# Antibody design against a HalOD1 output domain

An arginine on a target loop stands out at this site, lying against a tyrosine and several glutamates of the starting antibody Fv. The target is a HalOD1 output domain-containing protein from Halorubellus.

Target sequence: MFHYTDEEKGWTVDAVDEPSSLTVGTEWRKVPSMAVIETVAVATDRSQLELPPLQASIEVDALDDLLTGPSVSVIYVSFRYAGTTVTIGSDRSLVVDVQ

Starting Fv: VH: EVQLQESGPSLVKPSQTLSLTCSVTGDSDTKHEWSWIRKFPGNKLEYMGYIDRFGDINYHPSLKSRISITRDTSKNQYYLQLNSVTTEDTATYYCARNHLLYWGQGTSVTVSS VL: DIVLTQSPATLSVTPGDSVSLSCRASQSVYRVLHWYQQKSHESPRLLIKYARWLLSGIPSRFSGSGSGTDFTLSINSVETEDFGMYFCQQEWSSPETFGGGTKLEIK

The predicted pose of the binder on its target:
Amino acid sequence: MFHYTDEEKGWTVDAVDEPSSLTVGTEWRKVPSMAVIETVAVATDRSQLELPPLQASIEVDALDDLLTGPSVSVIYVSFRYAGTTVTIGSDRSLVVDVQ
Amino acid sequence: EVQLQESGPSLVKPSQTLSLTCSVTGDSDTKHEWSWIRKFPGNKLEYMGYIDRFGDINYHPSLKSRISITRDTSKNQYYLQLNSVTTEDTATYYCARNHLLYWGQGTSVTVSS
Amino acid sequence: DIVLTQSPATLSVTPGDSVSLSCRASQSVYRVLHWYQQKSHESPRLLIKYARWLLSGIPSRFSGSGSGTDFTLSINSVETEDFGMYFCQQEWSSPETFGGGTKLEIK
């Protein structure tokens, strides 16, 4: 027996809490680490100077080499940075989830 | 196997609009950047602009007032529109996918009276 | 716009020679520079990304080097299939730009 709540059809009941989830998706260009900083700055409405150093969250040169290198397989890296969850791939995908 | 093919008129009169279509076969995946590039007589290449996988567009500044790049993902087609053409727009036009990794065969366009 | 200047404009060689093609940027593009080959009646083909990374399927006689403003594409022991046009392209600054090309031709 499926649970049908009035929520499925008329799941328009507003949450009591204010959900403030934001997802920013882009294709990274230039260098992966630079694109992370730029995209997180946009996603959090901050200047890049206001962000903590990316090196505190991940090895920057290793990230760049991994995602720009000659790998045939698509590689995804996910990590926390500046209050966001960053997922970035060698397929040039970049997704920043702000919680 | 992914294949890209440009199509459209080979001759366009000055002041008219050039409209080209890039048709994609062998892959219906829309998770890629799509670009238009042209090669002028004399082997000069110009990156005209792109539409990324999220639908965000970037145009070469010199073309921004008269270029349009669009897509129809349900038809797996990508479009270039260039308004108010002159003889300076005579070139071979290419579409490309995945940040210029895969290129179409190119279509020659002459702008002449 | 970043101007990429390729030299020489034409390079005439005999198969078996080793050659180097130059690309110079009007300002630093770091390593965000790519190399393309275009043979007669063909579309451009990406050879090298990020100054030095050979694409899968490209012969190992091709190599790339450089960073900043000065870049080199090298071909060790040119083969007859290598003749054609070679272009560099920068992705560092919008608009992305191409160099004017080097024609590699048989002597």

Antibody residues are labelled VH or VL, and numbering runs sequentially along each chain. All structures and outcomes here are computed predictions, with no experimental check.

## 1. VL Y50R

VL Y50, in CDR-L2, packs against target T68 and hydrogen-bonds to target R92 and the K30 backbone. Arginine is predicted to weaken binding greatly. The model finds no reliable pose, perhaps because a positive charge replaces the ring beside basic target residues.

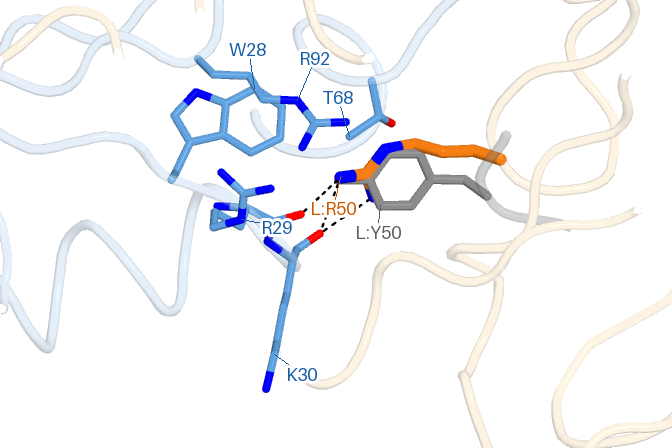
VL Y50R, with the old side chain gray, the new one orange, and target W28, R29, K30, T68 and R92 blue. Each close-up shows one of several predicted models, with close polar atoms joined by dashes; a bond that most other predictions lack is treated as absent in the text.

## 2. VH E33L

VH E33, in CDR-H1, forms a salt bridge with target R29 while lying near the like-charged E27. With leucine, predicted affinity decreases sharply. The pose becomes uncertain, and losing the negative charge beside R29 is a plausible cause.

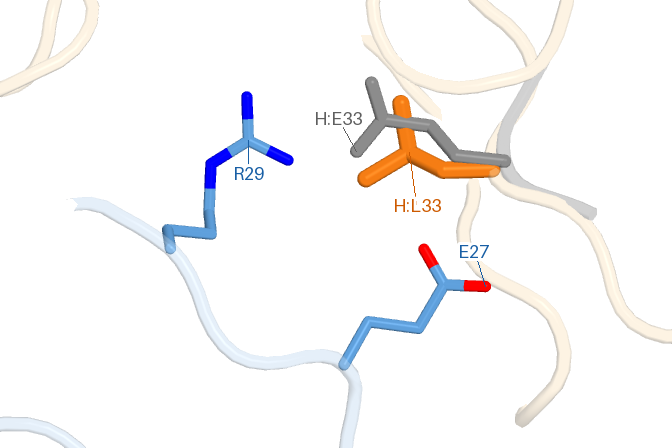
VH E33L laid onto the earlier design's pose, with target E27 and R29.

## 3. VL Y50S

Serine replaces the tyrosine that touches target K30, T68 and R92. This design is predicted to bind far more weakly than the start. It cannot be placed with confidence. Serine keeps a hydroxyl but probably lacks the reach and packing surface of tyrosine.

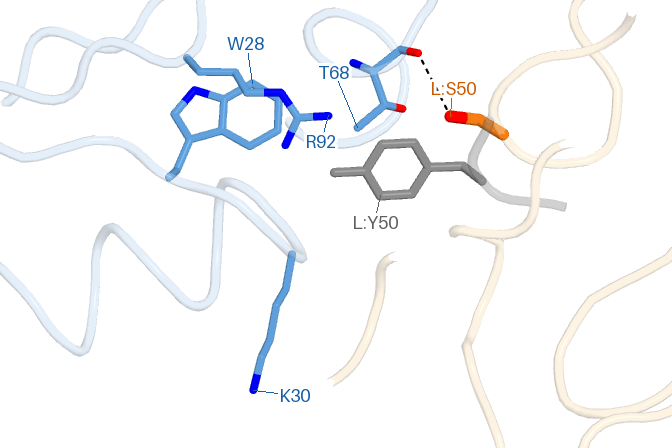
VL Y50S with target W28, K30, T68 and R92.

## 4. VH K31E

VH K31, in CDR-H1, has no consistent contact with the target. Reversing its charge leaves predicted binding about the same, so the starting design stays. The glutamate also finds no steady partner. Elsewhere, VH F54 meets target E27 and VL R31 pairs with target D65, without net benefit.

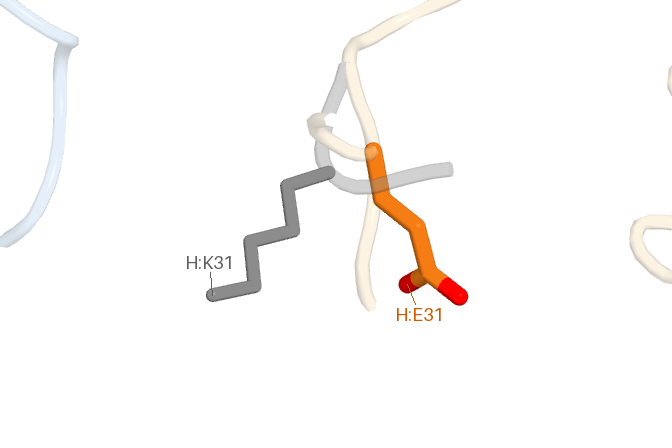
VH K31E, with the old binder laid onto the new pose and no target residue close enough to draw.

## 5. VH W34L

VH W34, also in CDR-H1, makes no lasting target contact. Leucine is predicted to strengthen binding, giving the best design so far. It has no steady contact either, but VH F54 now packs against target E27, VL E91 hydrogen-bonds to the target K30 backbone, and VH E33 loses its close approach to the charge of E27. The benefit may come from a shift in how the loop sits.

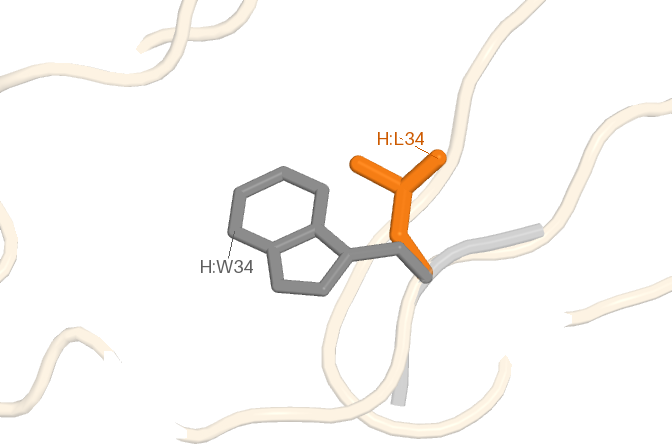
VH W34L, with the old binder overlaid on the new pose and no target residue within drawing range.

## 6. VH H99F

VH H99, in CDR-H3, hydrogen-bonds to target E27 and R29 and rests against R92. Predicted affinity increases with phenylalanine, and the substitution is kept. The ring packs against the same residues, although VH E33 and VL E96 lose their salt bridges to R29, and VH F54 leaves E27. A nonpolar ring may suit the aliphatic stems and flat faces of these charged target side chains.

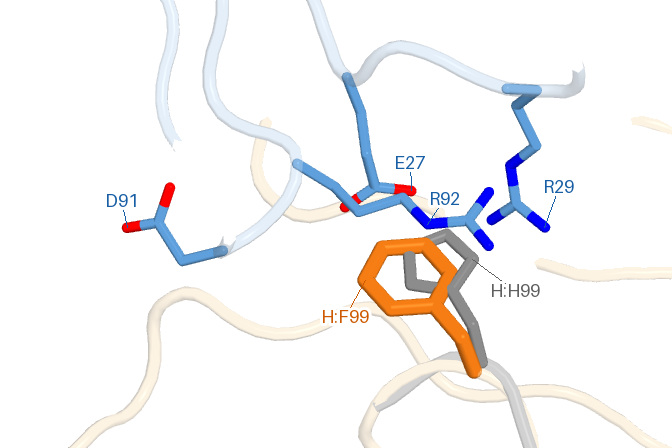
VH H99F with target E27, R29, D91 and R92.

## 7. VH E33Q

In the best design so far, VH E33 only grazes target E27 and R29. Glutamine makes predicted binding much weaker. No dependable pose emerges. The faint contacts do not explain so large a loss, but glutamine is similar in size, which suggests that the charge matters even without a salt bridge.

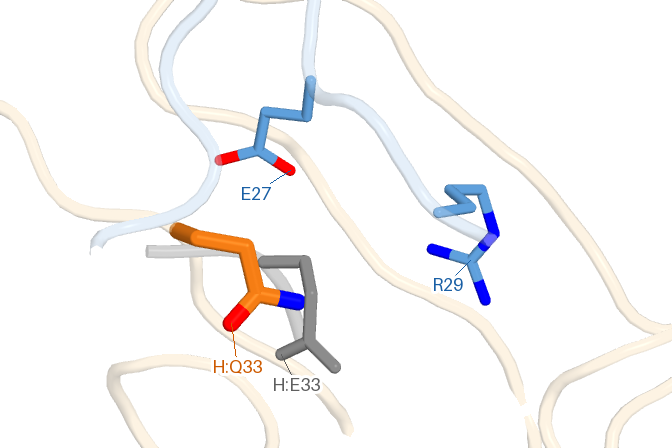
VH E33Q with target E27 and R29.

## 8. VL K49S

VL K49, a framework residue next to CDR-L2, brushes target T68 and G69. The serine design is superior by the score and is carried forward. Serine only skims T68, so contacts do not account for the gain. Removing a long, positive side chain near a basic part of the target may help.

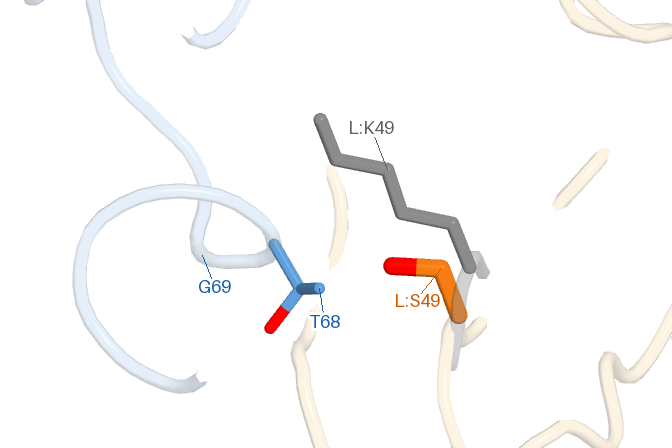
VL K49S with target T68 and G69.

## 9. VH F99Y

VH F99 lies against target E27, R29 and R92, and tyrosine adds a hydroxyl to its ring. Predicted affinity decreases greatly. Tyrosine keeps the packing and hydrogen-bonds to E27, but hydrogen bonds from VH Y50 to target R29 and from VH D56 to target H3 disappear. Accommodating the hydroxyl may displace these neighbouring contacts.

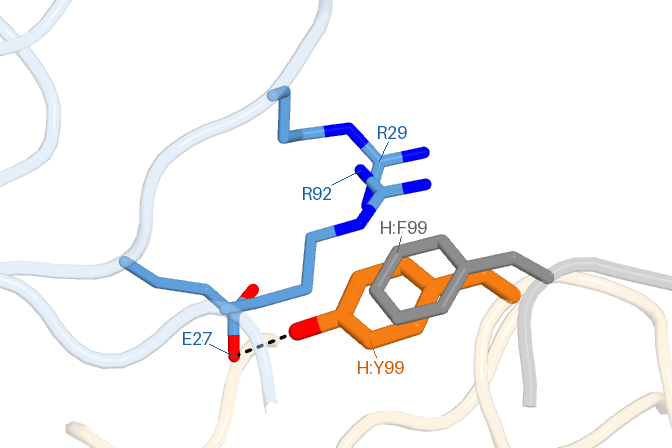
VH F99Y with target E27, R29 and R92.

## 10. VL Y50F

This substitution removes the hydroxyl from VL Y50, which packs against target K30 and T68 and hydrogen-bonds to R92 and the K30 backbone. Predicted binding is weaker. Phenylalanine retains only the T68 contact, and VL W92 loses touch with target V31. The loss is milder than with arginine or serine, suggesting that both ring and hydroxyl contribute.

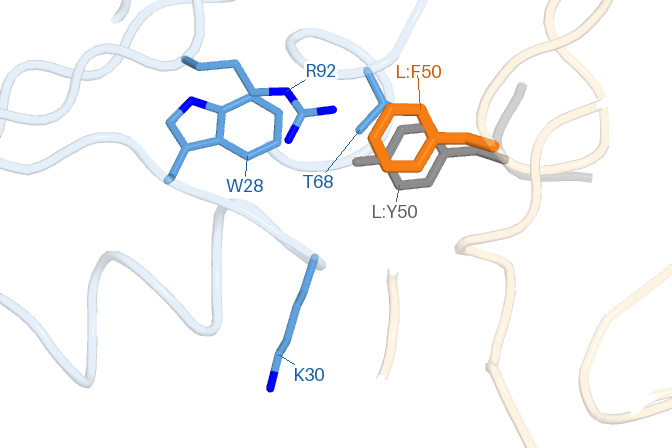
VL Y50F with target W28, K30, T68 and R92.

## 11. VH F99H

Histidine returns in place of the phenylalanine lying among target E27, R29 and R92. The design is inferior by the score. Histidine packs there and regains its hydrogen bonds, and VL E96 pairs with R29 again, but VH R53 loses a backbone hydrogen bond to E27. The polar contacts may not repay the cost of shedding water.

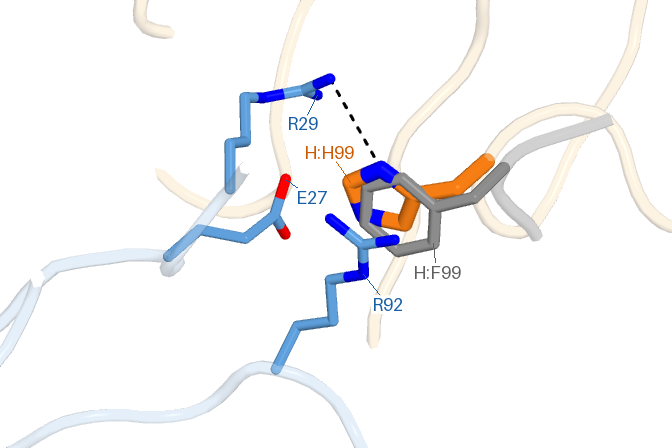
VH F99H with target E27, R29 and R92.

## 12. VH E33K

VH E33 now packs against target E27, and lysine reverses its charge. The substitution is predicted to weaken binding severely. Lysine sits close to target R29, where repulsion is likely. VH R53, VH D56 and VL E91 lose contacts with target E27, M1 and K30, respectively, and a new salt bridge from VL R31 to target D65 does not compensate.

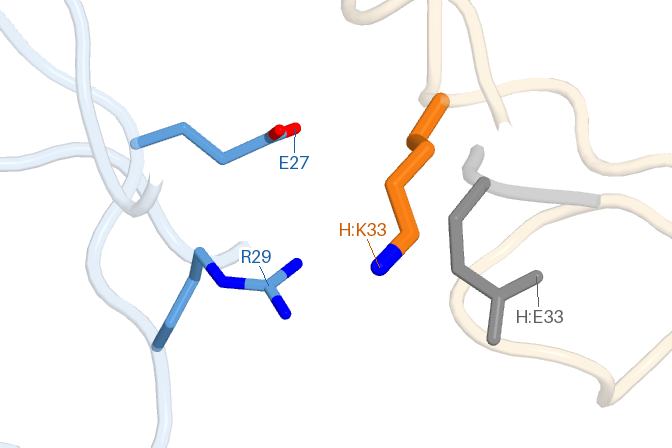
VH E33K with target E27 and R29.

## 13. VH D52S

VH D52, in CDR-H2, presses against target E27, bringing negative charges together. With serine the antibody is predicted to bind more tightly, and this becomes the best design so far. Serine hardly reaches E27, so the gain probably reflects relief of repulsion.

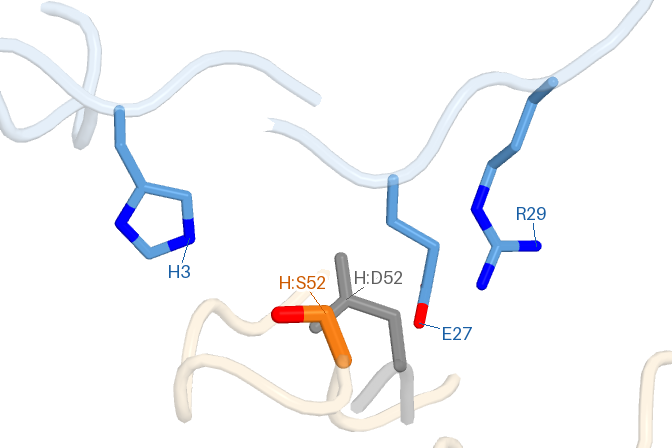
VH D52S with target H3, E27 and R29.

## 14. VL Y50S

Serine is tried again on the updated antibody, where VL Y50 still engages target K30, T68 and R92. Predicted binding is far weaker. Serine makes only glancing contact with T68, and VL W53 loses its packing and hydrogen bond there, although VL Y30 gains contact with target V31. The tyrosine ring may also help position VL W53.

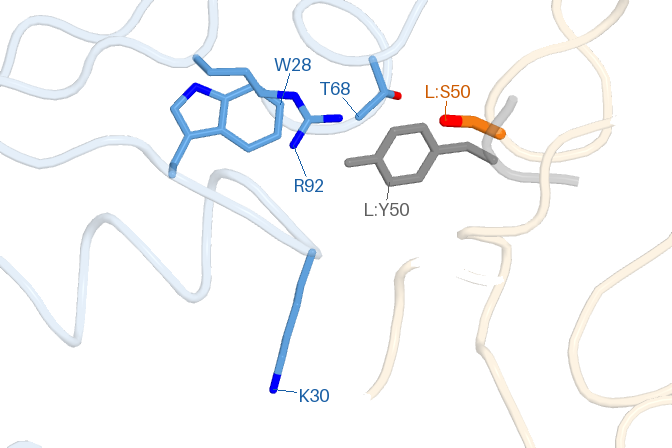
VL Y50S near target W28, K30, T68 and R92.

## 15. VH S52E

VH S52 scarcely touches target E27. Predicted affinity decreases with glutamate. It reaches a salt bridge with target R29 but also lies against the like-charged E27. VH Y50 loses its hydrogen bond to R29, and VH F54 its packing against E27. As with aspartate, an acid here seems to cost more than it returns.

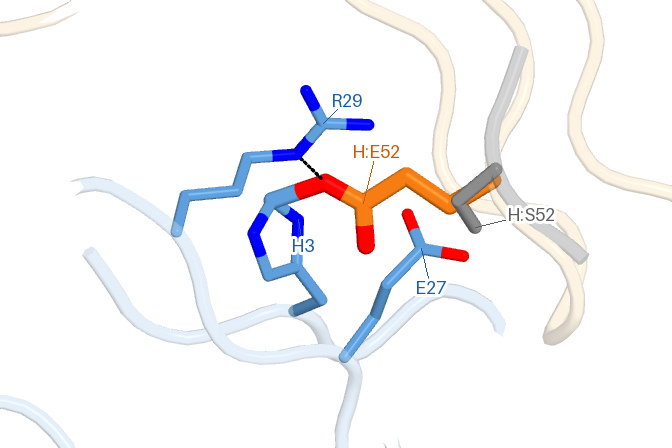
VH S52E with target H3, E27 and R29.

## 16. VH F99E

Glutamate replaces the ring that contacts target E27, R29 and R92. This design is far inferior by the score. The glutamate packs and pairs with R92, and VL E96 pairs with R29, but VH E99 and VH E33 both sit near the charge of E27. VH E33 and VH R53 lose contacts with E27, and VH D56 leaves target M1. Repulsion and lost packing probably outweigh the new salt bridges.

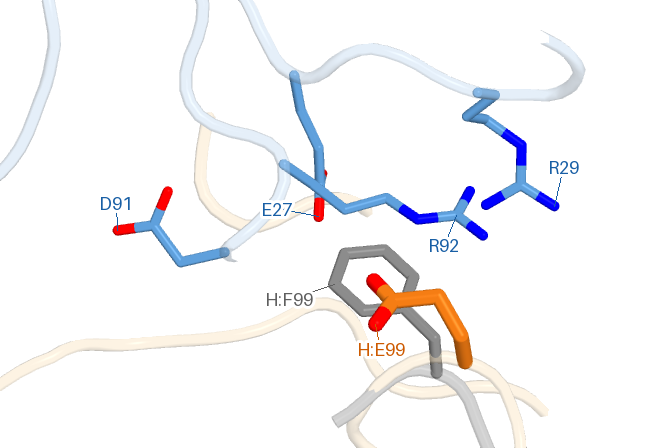
VH F99E with target E27, R29, D91 and R92.

## 17. VH Y50H

VH Y50, in CDR-H2, packs against target R29 and hydrogen-bonds to it. Predicted binding is essentially unchanged with histidine, and tyrosine is retained. Histidine makes the same contacts, so either polar ring appears adequate.

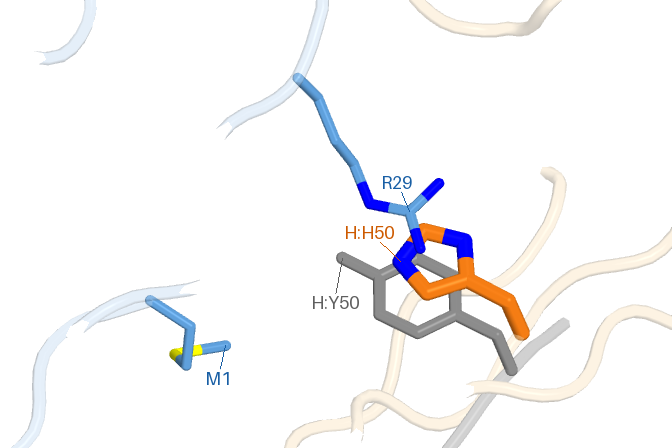
VH Y50H with target M1 and R29.

## 18. VL E91A

VL E91, in CDR-L3, forms a salt bridge with target R92, packs against K30 and hydrogen-bonds to the K30 backbone. The alanine design is predicted to bind more weakly. Alanine barely reaches K30, while VL V32 loses contact with K30 and VH E33 with target E27. VL E96 regains its salt bridge to target R29, apparently too little to replace what the carboxylate provides.

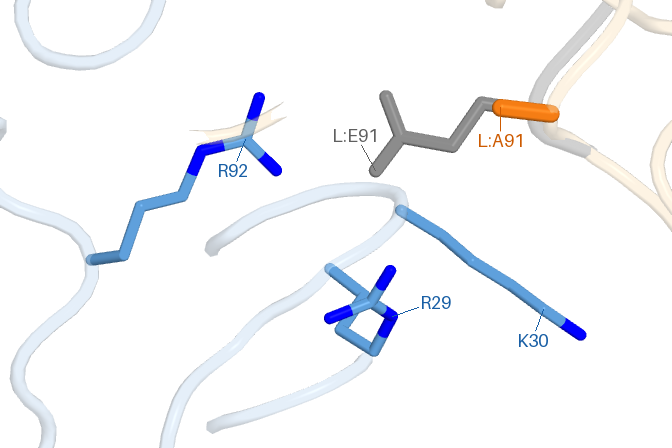
VL E91A with target R29, K30 and R92.

## The best design

Design 13 is the best overall, combining VH W34L/D52S/H99F with VL K49S. Its predicted binding is far stronger than that of the start, and its interface is modelled with confidence.

Final Fv: VH: EVQLQESGPSLVKPSQTLSLTCSVTGDSDTKHELSWIRKFPGNKLEYMGYISRFGDINYHPSLKSRISITRDTSKNQYYLQLNSVTTEDTATYYCARNFLLYWGQGTSVTVSS VL: DIVLTQSPATLSVTPGDSVSLSCRASQSVYRVLHWYQQKSHESPRLLISYARWLLSGIPSRFSGSGSGTDFTLSINSVETEDFGMYFCQQEWSSPETFGGGTKLEIK

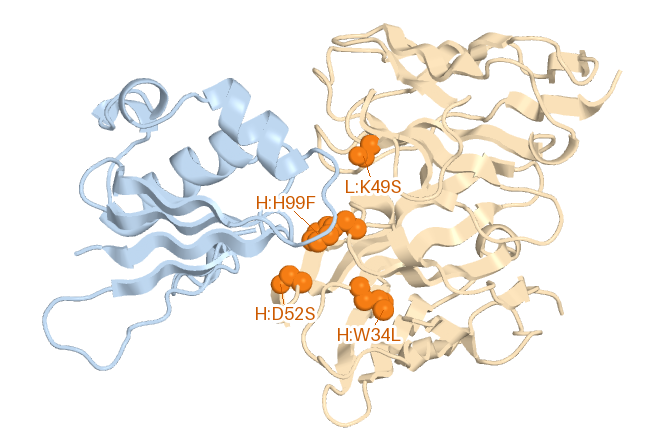
The final complex, with the target pale blue, the binder pale orange and the side chains that differ from the start as orange spheres.

## What this target wants

The predictions favor a binder built around target E27, R29, K30 and R92. At VH 99 they prefer nonpolar phenylalanine, packed against E27, R29 and R92, to histidine, tyrosine or glutamate. At VL 50 they favor tyrosine, which packs against K30 and T68 and hydrogen-bonds to R92 and the K30 backbone. Glutamate is preferred at VL 91, where it pairs with R92, and at VH 33, even without a salt bridge. VH 50 accepts tyrosine or histidine against R29.

Smaller side chains are favored at supporting positions: serine at VH 52 and VL 49, and leucine at VH 34. VH R53, F54 and D56 and VL V32, R52, W53 and W92 complete the modelled interface, but their preferences are untested.

The predictions argue against acids at VH 52 or VH 99 beside target E27, positive charges at VH 33 or VL 50, and removal of the VL 50 ring. An added hydrogen bond or salt bridge is no guarantee of stronger predicted binding, especially when neighbouring contacts are lost with it.